# Designing a minibinder for major sperm protein

The target is major sperm protein from Caenorhabditis.

Target sequence: MTETRIDADVVGEIETRLFRNRAKVRTKKFVVAVVNSNTLKLERGFLVFGKSEAPRITQKYIMNIPATDEAVRRKIAIRNPYGLPKTFRITTSHPEIVKITDQLMSVPPMGKLPCEMFFVRNSHHHQNIETLLYISDAETYVQEEAYSLTLDFEAS

Starting binder: DNLKVVILNDKFDTSGIDLSDVEEDLISLVKQDTPEKLERVMKKLAIAVAKSLGVPVQQIEVEPIPQ

The predicted pose of the binder on its target:
């Protein structure tokens, strides 16, 4: 991302104009604005926020992650329930912990292919962390399904 | 004349949001704002945010701010 410096006064004016009546709006995450940096005019703006939506969980896994000095690797089968070839994009709810080796997977009709991942621990204590693996259309990021991954990190 | 895309946030960390894939489209929308182009740009913006956050696009909602 190329950083563009805009004066604090300009940012403040833009924020004041955009966030009028903010107290009555749902939790907001951020605003994306197109600004003329010469005239300080807000040309266009968009509110971007998250929705609470229950994911469509179709598989559940519990994985024991042993305490080792090396990265622990696991494979999970990604299923294509359709009669046509599909390319999926695989992402995680916890990217700081779950690292996916190849995020794009072309899976044959009614078939499956292994998705490799490795895990990064953030504690030496025993931890049980619930995570999600999102299975989405590769082009549009529209969710097809999610897998629940419960990660049981052994004490180290 | 010098149009820039910026992220404005008063309470949340947005440092991981990468809009490079949609930046030109956002700027182009200012120059020619049609309902069809608005819809396409909003879709691309949602996808860019979803990609940055590693979540399905259904979890991202985009609303235009009235001009």
């Amino acid at each position: 991302m190329t950083e563009t410096r805009i004066d604090a006064d300009v940012v403040g004016e833009i924020e004041t104009r955009l966030f009028r009546n903010r107290a009555k709006v749902r939790t907001k995450k951020f605003v994306v604005a197109v600004v003329n940096s010469n005239t300080l005019k807000l040309e266009r703006g968009f509110l971007v926020f998250g929705k609470s939506e229950a994911p469509r969980i179709t598989q559940k896994y519990i994985m024991n992650i042993p305490a080792t000095d090396e990265a622990v690797r696991r494979k999970i089968a990604i299923r294509n329930p359709y009669g046509l070839p599909k390319t999926f994009r695989i992402t995680t709810s916890h990217p700081e912990i779950v690292k996916i080796t190849d995020q794009l997977m072309s899976v044959p009709p009614m078939g499956k292919l292994p998705c490799e991942m490795f895990f990064v621990r953030n504690s030496h204590h025993h931890q049980n962390i619930e995570t999600l693996l999102y299975i989405s259309d590769a082009e549009t990021y529209v969710q097809e399904e999610a897998y629940s991954l419960t990660l049981d990190f052994e004490a180290s | 004349d010098n149009l820039k895309v910026v992220i404005l946030n008063d309470k949340f960390d947005t440092s991981g949001i990468d809009l490079s894939d949609v930046e030109e489209d956002l700027i182009s929308l200012v120059k020619q704002d049609t309902p069809e182009k608005l819809e396409r740009v909003m879709k691309k913006l949602a996808i860019a945010v979803a990609k940055s956050l590693g979540v399905p696009v259904q979890q991202i909602e985009v609303e235009p701010i009235p001009q």

All structures and outcomes here are computed predictions, and none comes from an assay.

## The loop and strand near target Y141

Problem: Round 1 makes the binder replacements L26→A/P56→K/V57→T. L26 rests on target F46, P56 on Y134 and Q143, and V57 on Y141 and V142. Is the predicted grip strengthened or weakened?

Solution: Greatly weakened, so the starting design remains the template. No reliable pose emerges. Disturbing three nonpolar contacts together may be too costly.

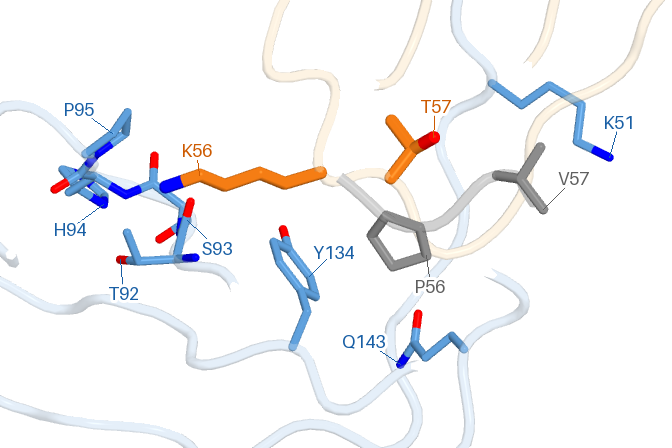
P56→K/V57→T laid onto the earlier pose near target Y134 and Q143, with old side chains gray, new ones orange and target residues blue. Here and below, any dashes link polar atoms that lie close in one sampled model; the description keeps to bonds found in a majority of the models.

Problem: Round 2 tries D10→A/Q58→E. D10 forms a salt bridge with target R22; Q58 lies against V142 and Q143. Is this a stronger or weaker predicted binder?

Solution: Stronger, and it becomes the template. A10 gives up the salt bridge, while E58 keeps glutamine's contacts and adds a backbone hydrogen bond to target K51. That bond may help, though neither replacement is tested alone.

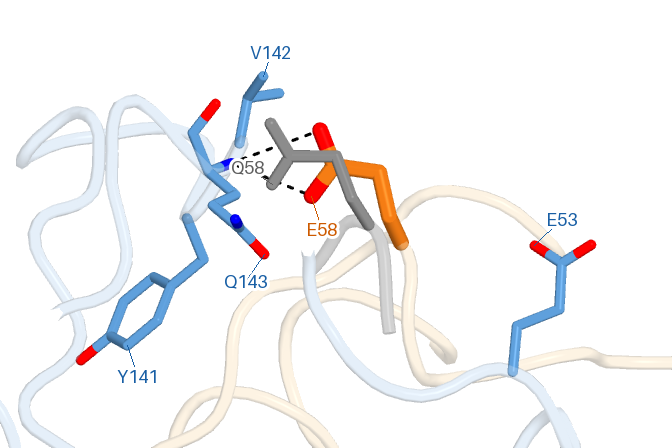
Q58→E beside target Y141, V142 and Q143.

Problem: Round 3 tries E58→W/E63→K. E58 touches target K51, V142 and Q143; E63 pairs with L47's backbone and rests on F49. Is predicted binding worse than the template's?

Solution: Yes, and the template stays. K63 keeps its contacts, but W58 loses V142 and Q143 as the pose shifts. Tryptophan may be too bulky here.

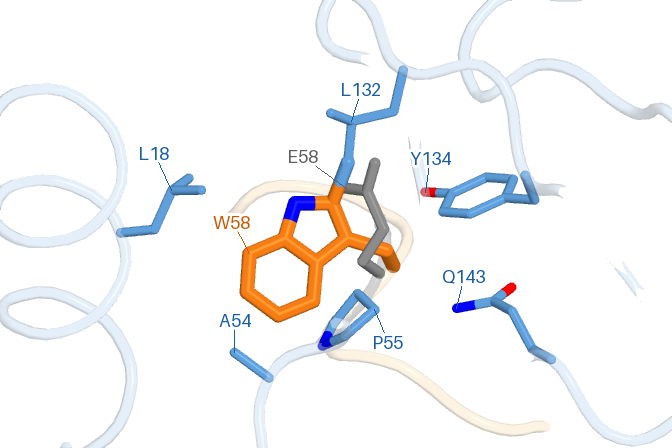
E58→W near target Y134 and Q143, with the old binder laid onto the new pose.

## The paired strands and the F46 patch

Problem: Round 4 tries L3→F/A50→W. L3 sits on target V34 and N36, and helical A50 on Y141. Is this a predicted help, hindrance or neither?

Solution: A large hindrance, and it is dropped. Both rings keep those contacts and F3 adds E43, but binder V57 loses its backbone bond to Y141. Added bulk may push the neighboring loop away.

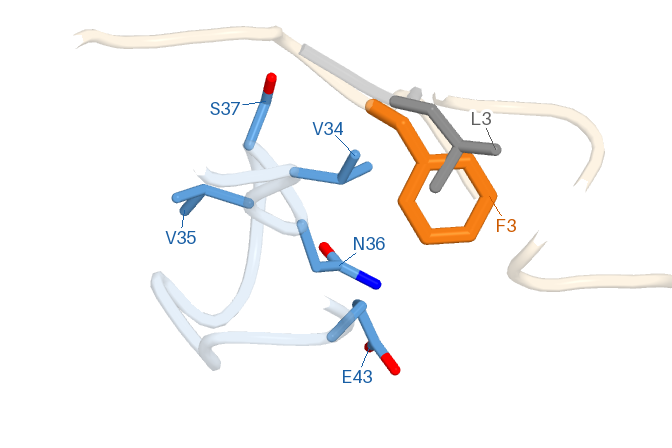
L3→F beside target V34, N36 and E43.

Problem: Round 5 tries L3→V/V62→T/I65→S. L3 meets target V34 and N36, V62 meets F46 and V48, and I65 meets V31, G45 and F46. Does the modelled grip tighten or loosen?

Solution: Neither; it is essentially unchanged, and the template stays. V3 only grazes the target and T62 loses F46. New hydrogen bonds from S65 to R44 and G45 may offset the lost packing.

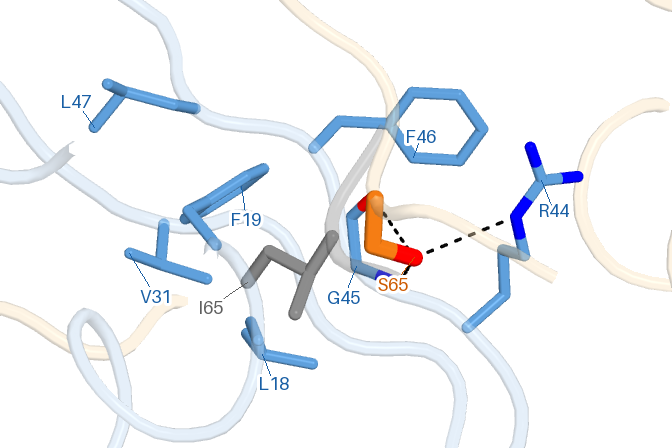
I65→S beside target R44, G45 and F46.

Problem: Round 6 tries L26→I/E58→S. L26 leans on target F46, and E58 on V142 and Q143. Is the variant predicted to be stronger or weaker?

Solution: Much weaker, so it is discarded. Both new residues make only faint contact, and binder Q59 loses Y134. Serine probably lacks the reach, and isoleucine's branching may fit poorly.

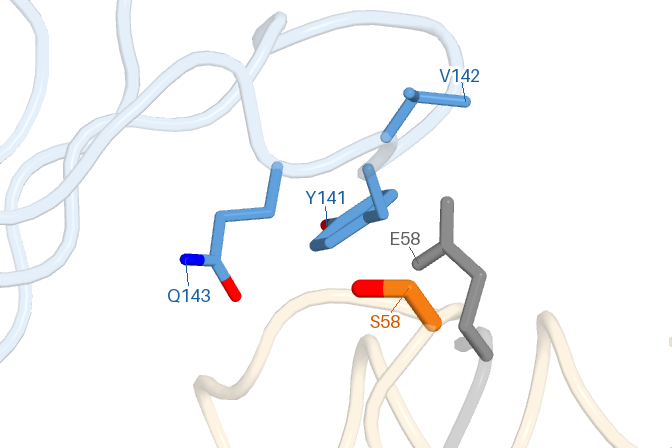
E58→S beside target V142 and Q143.

Problem: Round 7 tries L26→A/E61→L/E63→D. L26 touches target F46, while E61 and E63 pair with the target's strand and cover F49. Does the model make this a worse binder?

Solution: Yes, so the template stands. L61 keeps its contacts, but D63 loses F49, and both A26 and binder L29 lose F46. Shorter side chains probably leave these rings less covered.

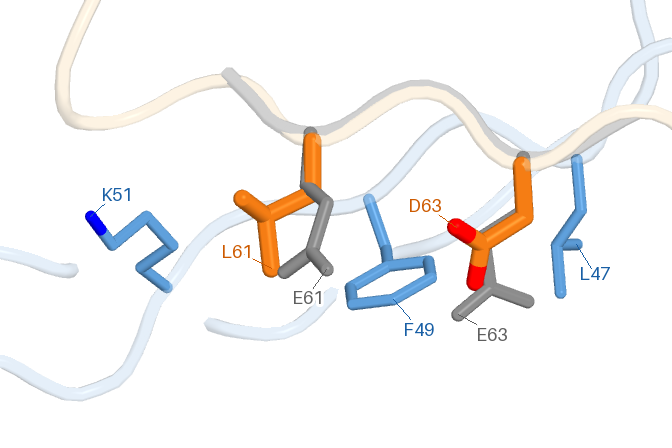
E61→L/E63→D beside target L47, F49 and K51.

Problem: Round 8 tries L45→H/I65→L/Q67→S. Helical L45 contacts target V32 and F46, I65 contacts V31, G45 and F46, and Q67 contacts R44. What is the computed verdict?

Solution: A severe hindrance, with no dependable pose, and it is dropped. Polar histidine in a hydrophobic patch is a plausible cause, though it is not isolated.

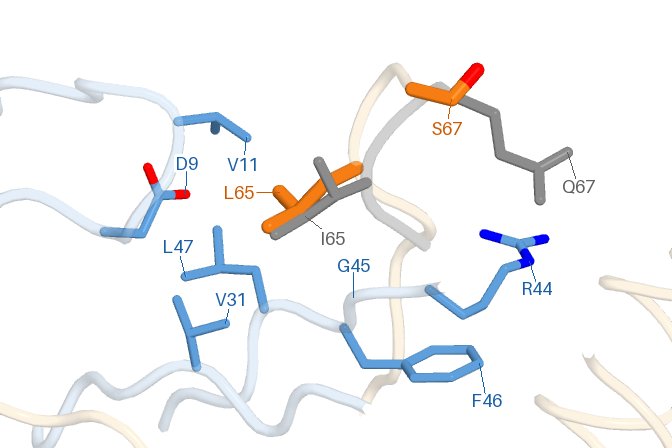
I65→L/Q67→S laid onto the earlier pose near target V31, R44 and F46.

Problem: Round 9 tries L3→A/K51→A. L3 rests on target V34 and N36, and the binder's K51 on Y141. Is the predicted grip firmer or looser?

Solution: Far looser, and the template stays. A3 makes only light contact. A51 still meets Y141, but binder V57 loses its backbone bond there and its packing on V142. Since round 5 tolerates light contact at position 3, the disturbed loop may matter more.

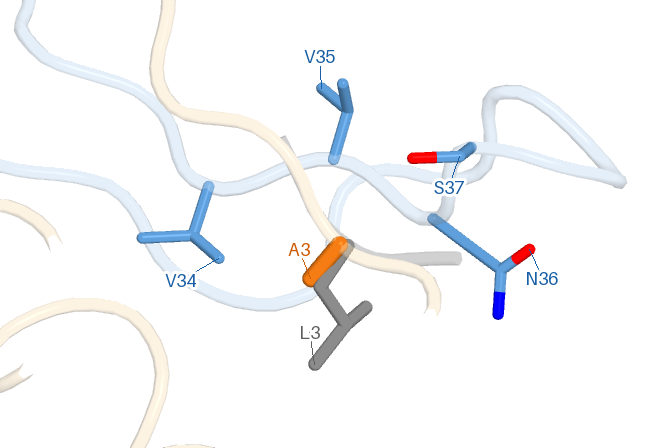
L3→A near target V34 and N36, with the old binder laid onto the new pose.

## Around target F30 and V35

Problem: Round 10 tries K4→T/L53→F. K4 pairs with target V35's backbone; helical L53 has no lasting target contact. Should we expect a stronger binder or a weaker one?

Solution: A stronger one is predicted, and it becomes the template. T4 keeps the pairing, and F53 reaches K28 and F30. The ring plausibly extends the hydrophobic interface, while threonine suits a strand.

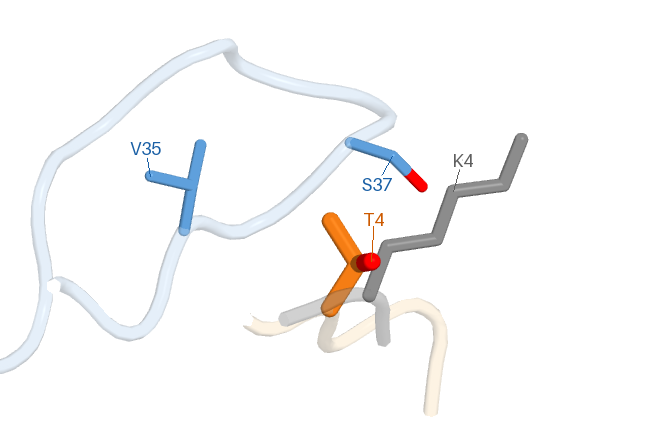
K4→T beside target V35 and S37.

Problem: Round 11 tries I7→V/P66→M. I7 touches target F30; P66 makes no regular contact. Is modelled binding worse?

Solution: No, it is about the same, and the template is kept. V7 still reaches F30 and M66 gains no steady partner, which may explain the tie.

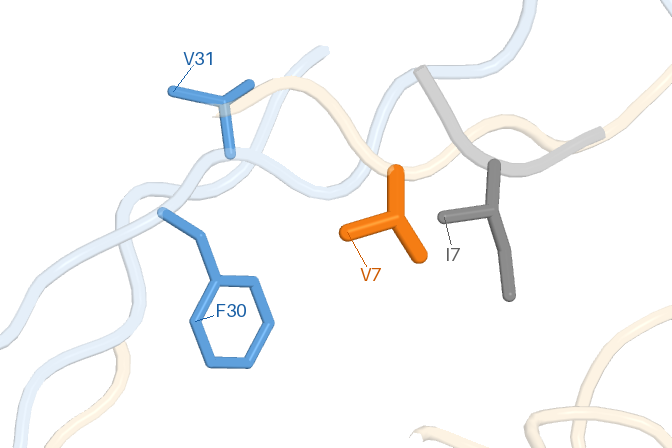
I7→V beside target F30 and V31.

Problem: Round 12 tries V6→Y/L38→F/E61→A. V6 pairs with target A33, L38 rests on F46, and E61 pairs with F49 and touches K51. Does this help or hinder in the prediction?

Solution: It helps, giving a new template. Y6 keeps its backbone bond and packs against target I6 and V35, while binder T4 gains a hydrogen bond to S37. F38 only brushes the target, and A61 keeps its contacts. Tyrosine's broader surface may supply the gain.

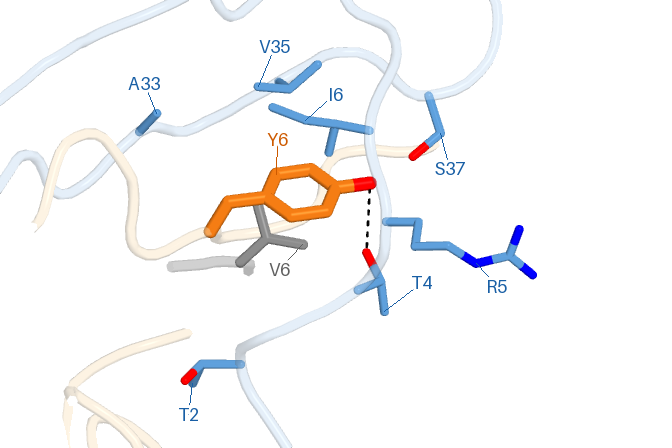
V6→Y beside target I6, A33 and V35.

Problem: Round 13 tries A10→I/E23→K. A10 grazes target K29 and F30; helical E23 has no consistent partner. Does the computed grip strengthen or weaken?

Solution: It weakens sharply, and the template stays. I10 takes over target V31 from binder N9, while K23 still lacks a partner. The contacts do not explain so large a loss.

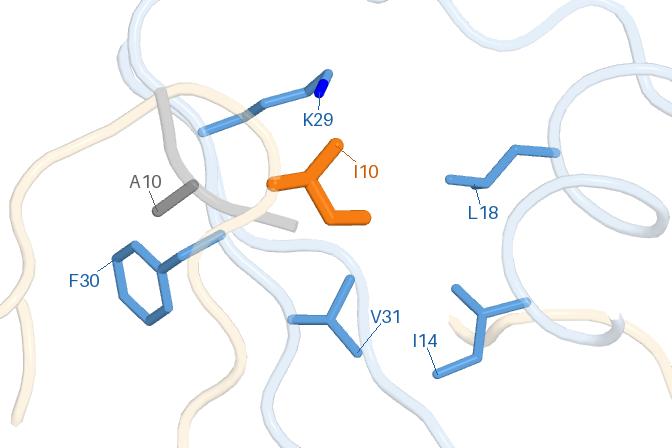
A10→I beside target K29, F30 and V31.

## The two flanks of the interface

Problem: Round 14 tries F53→Y/V55→F/E58→L. F53 meets target F30, V55 skims T91, Y134 and Y141, and E58 meets K51, V142 and Q143. Is this modelled as stronger or weaker?

Solution: Far weaker, and it is set aside. The pose shifts: Y53 trades F30 for K28, F55 packs on T91, Y134 and Q143, and L58 keeps only a bond to target K51. Backbone bonds to T91 and Y141 disappear, suggesting crowding in the loop.

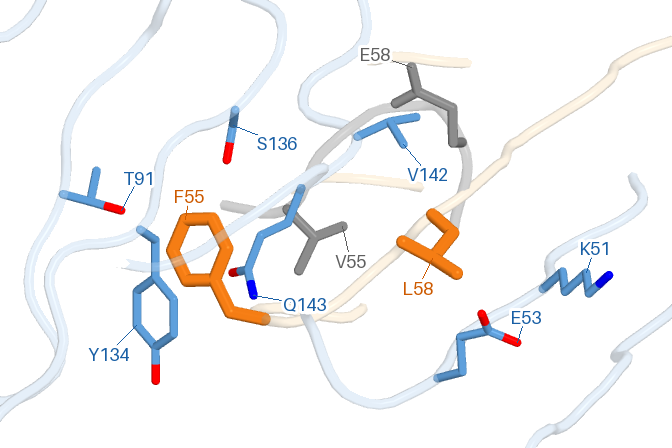
V55→F/E58→L near target T91, Y134 and Q143.

Problem: Round 15 tries A10→G/V57→S. A10 lightly touches target K29 and F30; V57 bonds to Y141 and packs on it and V142. Is this a worse predicted binder?

Solution: Yes, much worse, so the template holds. G10 has no steady contact. S57 adds hydrogen bonds to the backbone of T140 and Y141 but loses V142. These bonds may not repay the lost packing, and glycine may loosen its own loop.

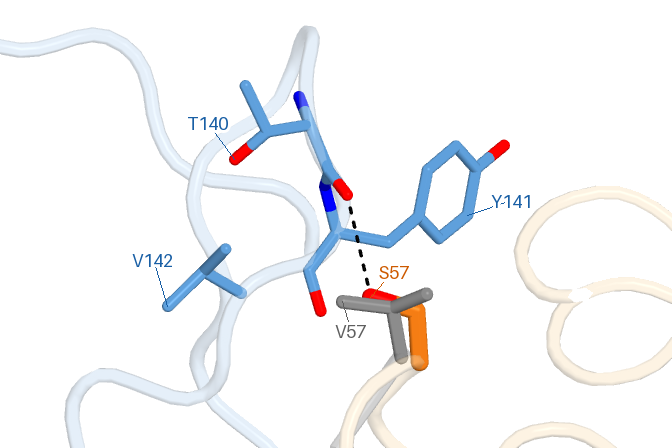
V57→S beside target T140, Y141 and V142.

Problem: Round 16 tries Y6→E/F38→L/A61→E. Y6 covers target I6 and V35, F38 brushes R44 and F46, and A61 meets F49 and K51. Is this a predicted help or hindrance?

Solution: A hindrance, and it is dropped. L38 regains F46 and E61 keeps its contacts, but E6 loses target I6 and binder T4 loses S37. A charge probably suits this nonpolar patch less than a ring does, although the two reversions may contribute.

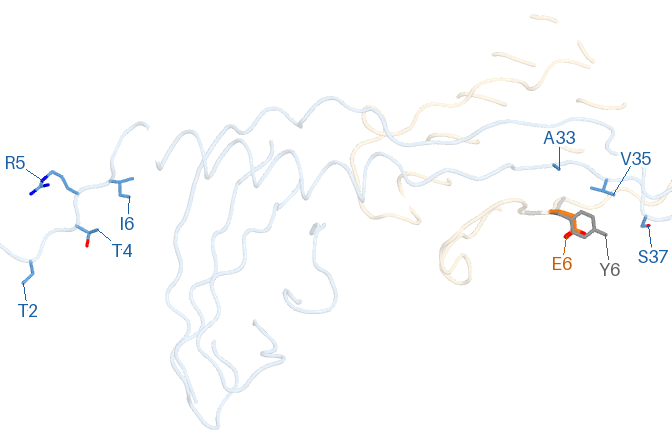
Y6→E beside target I6, A33 and V35.

## What the target wants

The best design comes from round 12. It carries K4→T/V6→Y/D10→A/L38→F/L53→F/Q58→E/E61→A and is predicted to bind far better than the start.

Final binder: DNLTVYILNAKFDTSGIDLSDVEEDLISLVKQDTPEKFERVMKKLAIAVAKSFGVPVEQIAVEPIPQ

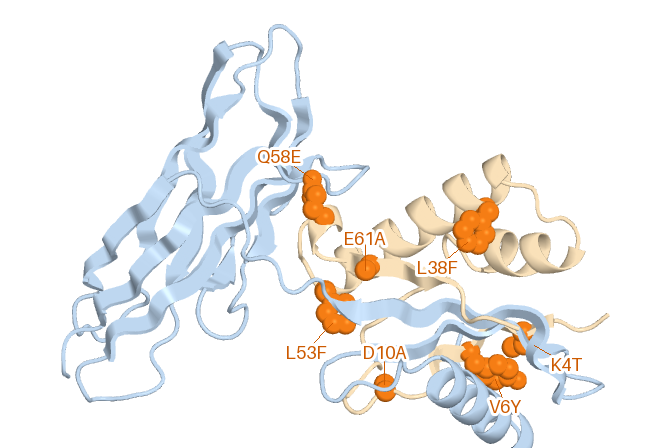
The final complex, with the target pale blue, the binder pale orange and changed side chains as orange spheres.

The predictions favor backbone pairing on two sides: binder positions 2–8 along target V31–S37, and 59–65 along G45–K51. Between them, they favor hydrophobic cover for target F46 from binder L26, L29, M42 and L45. The preferred designs place phenylalanine at 53 against target F30, and tyrosine at 6 against target I6 and V35.

They also favor an undisturbed binder loop, with P56 on target Y134, nonpolar V57 on Y141 and V142, and glutamate at 58 reaching Q143. Binder positions 7 and 66 appear more tolerant.

Because replacements come in groups, the cautions are inferences. Avoid extra bulk at binder positions 50, 55 and 58, polar residues at 45 and 57, shortening L26, K51 or E58, and isoleucine or glycine in place of A10.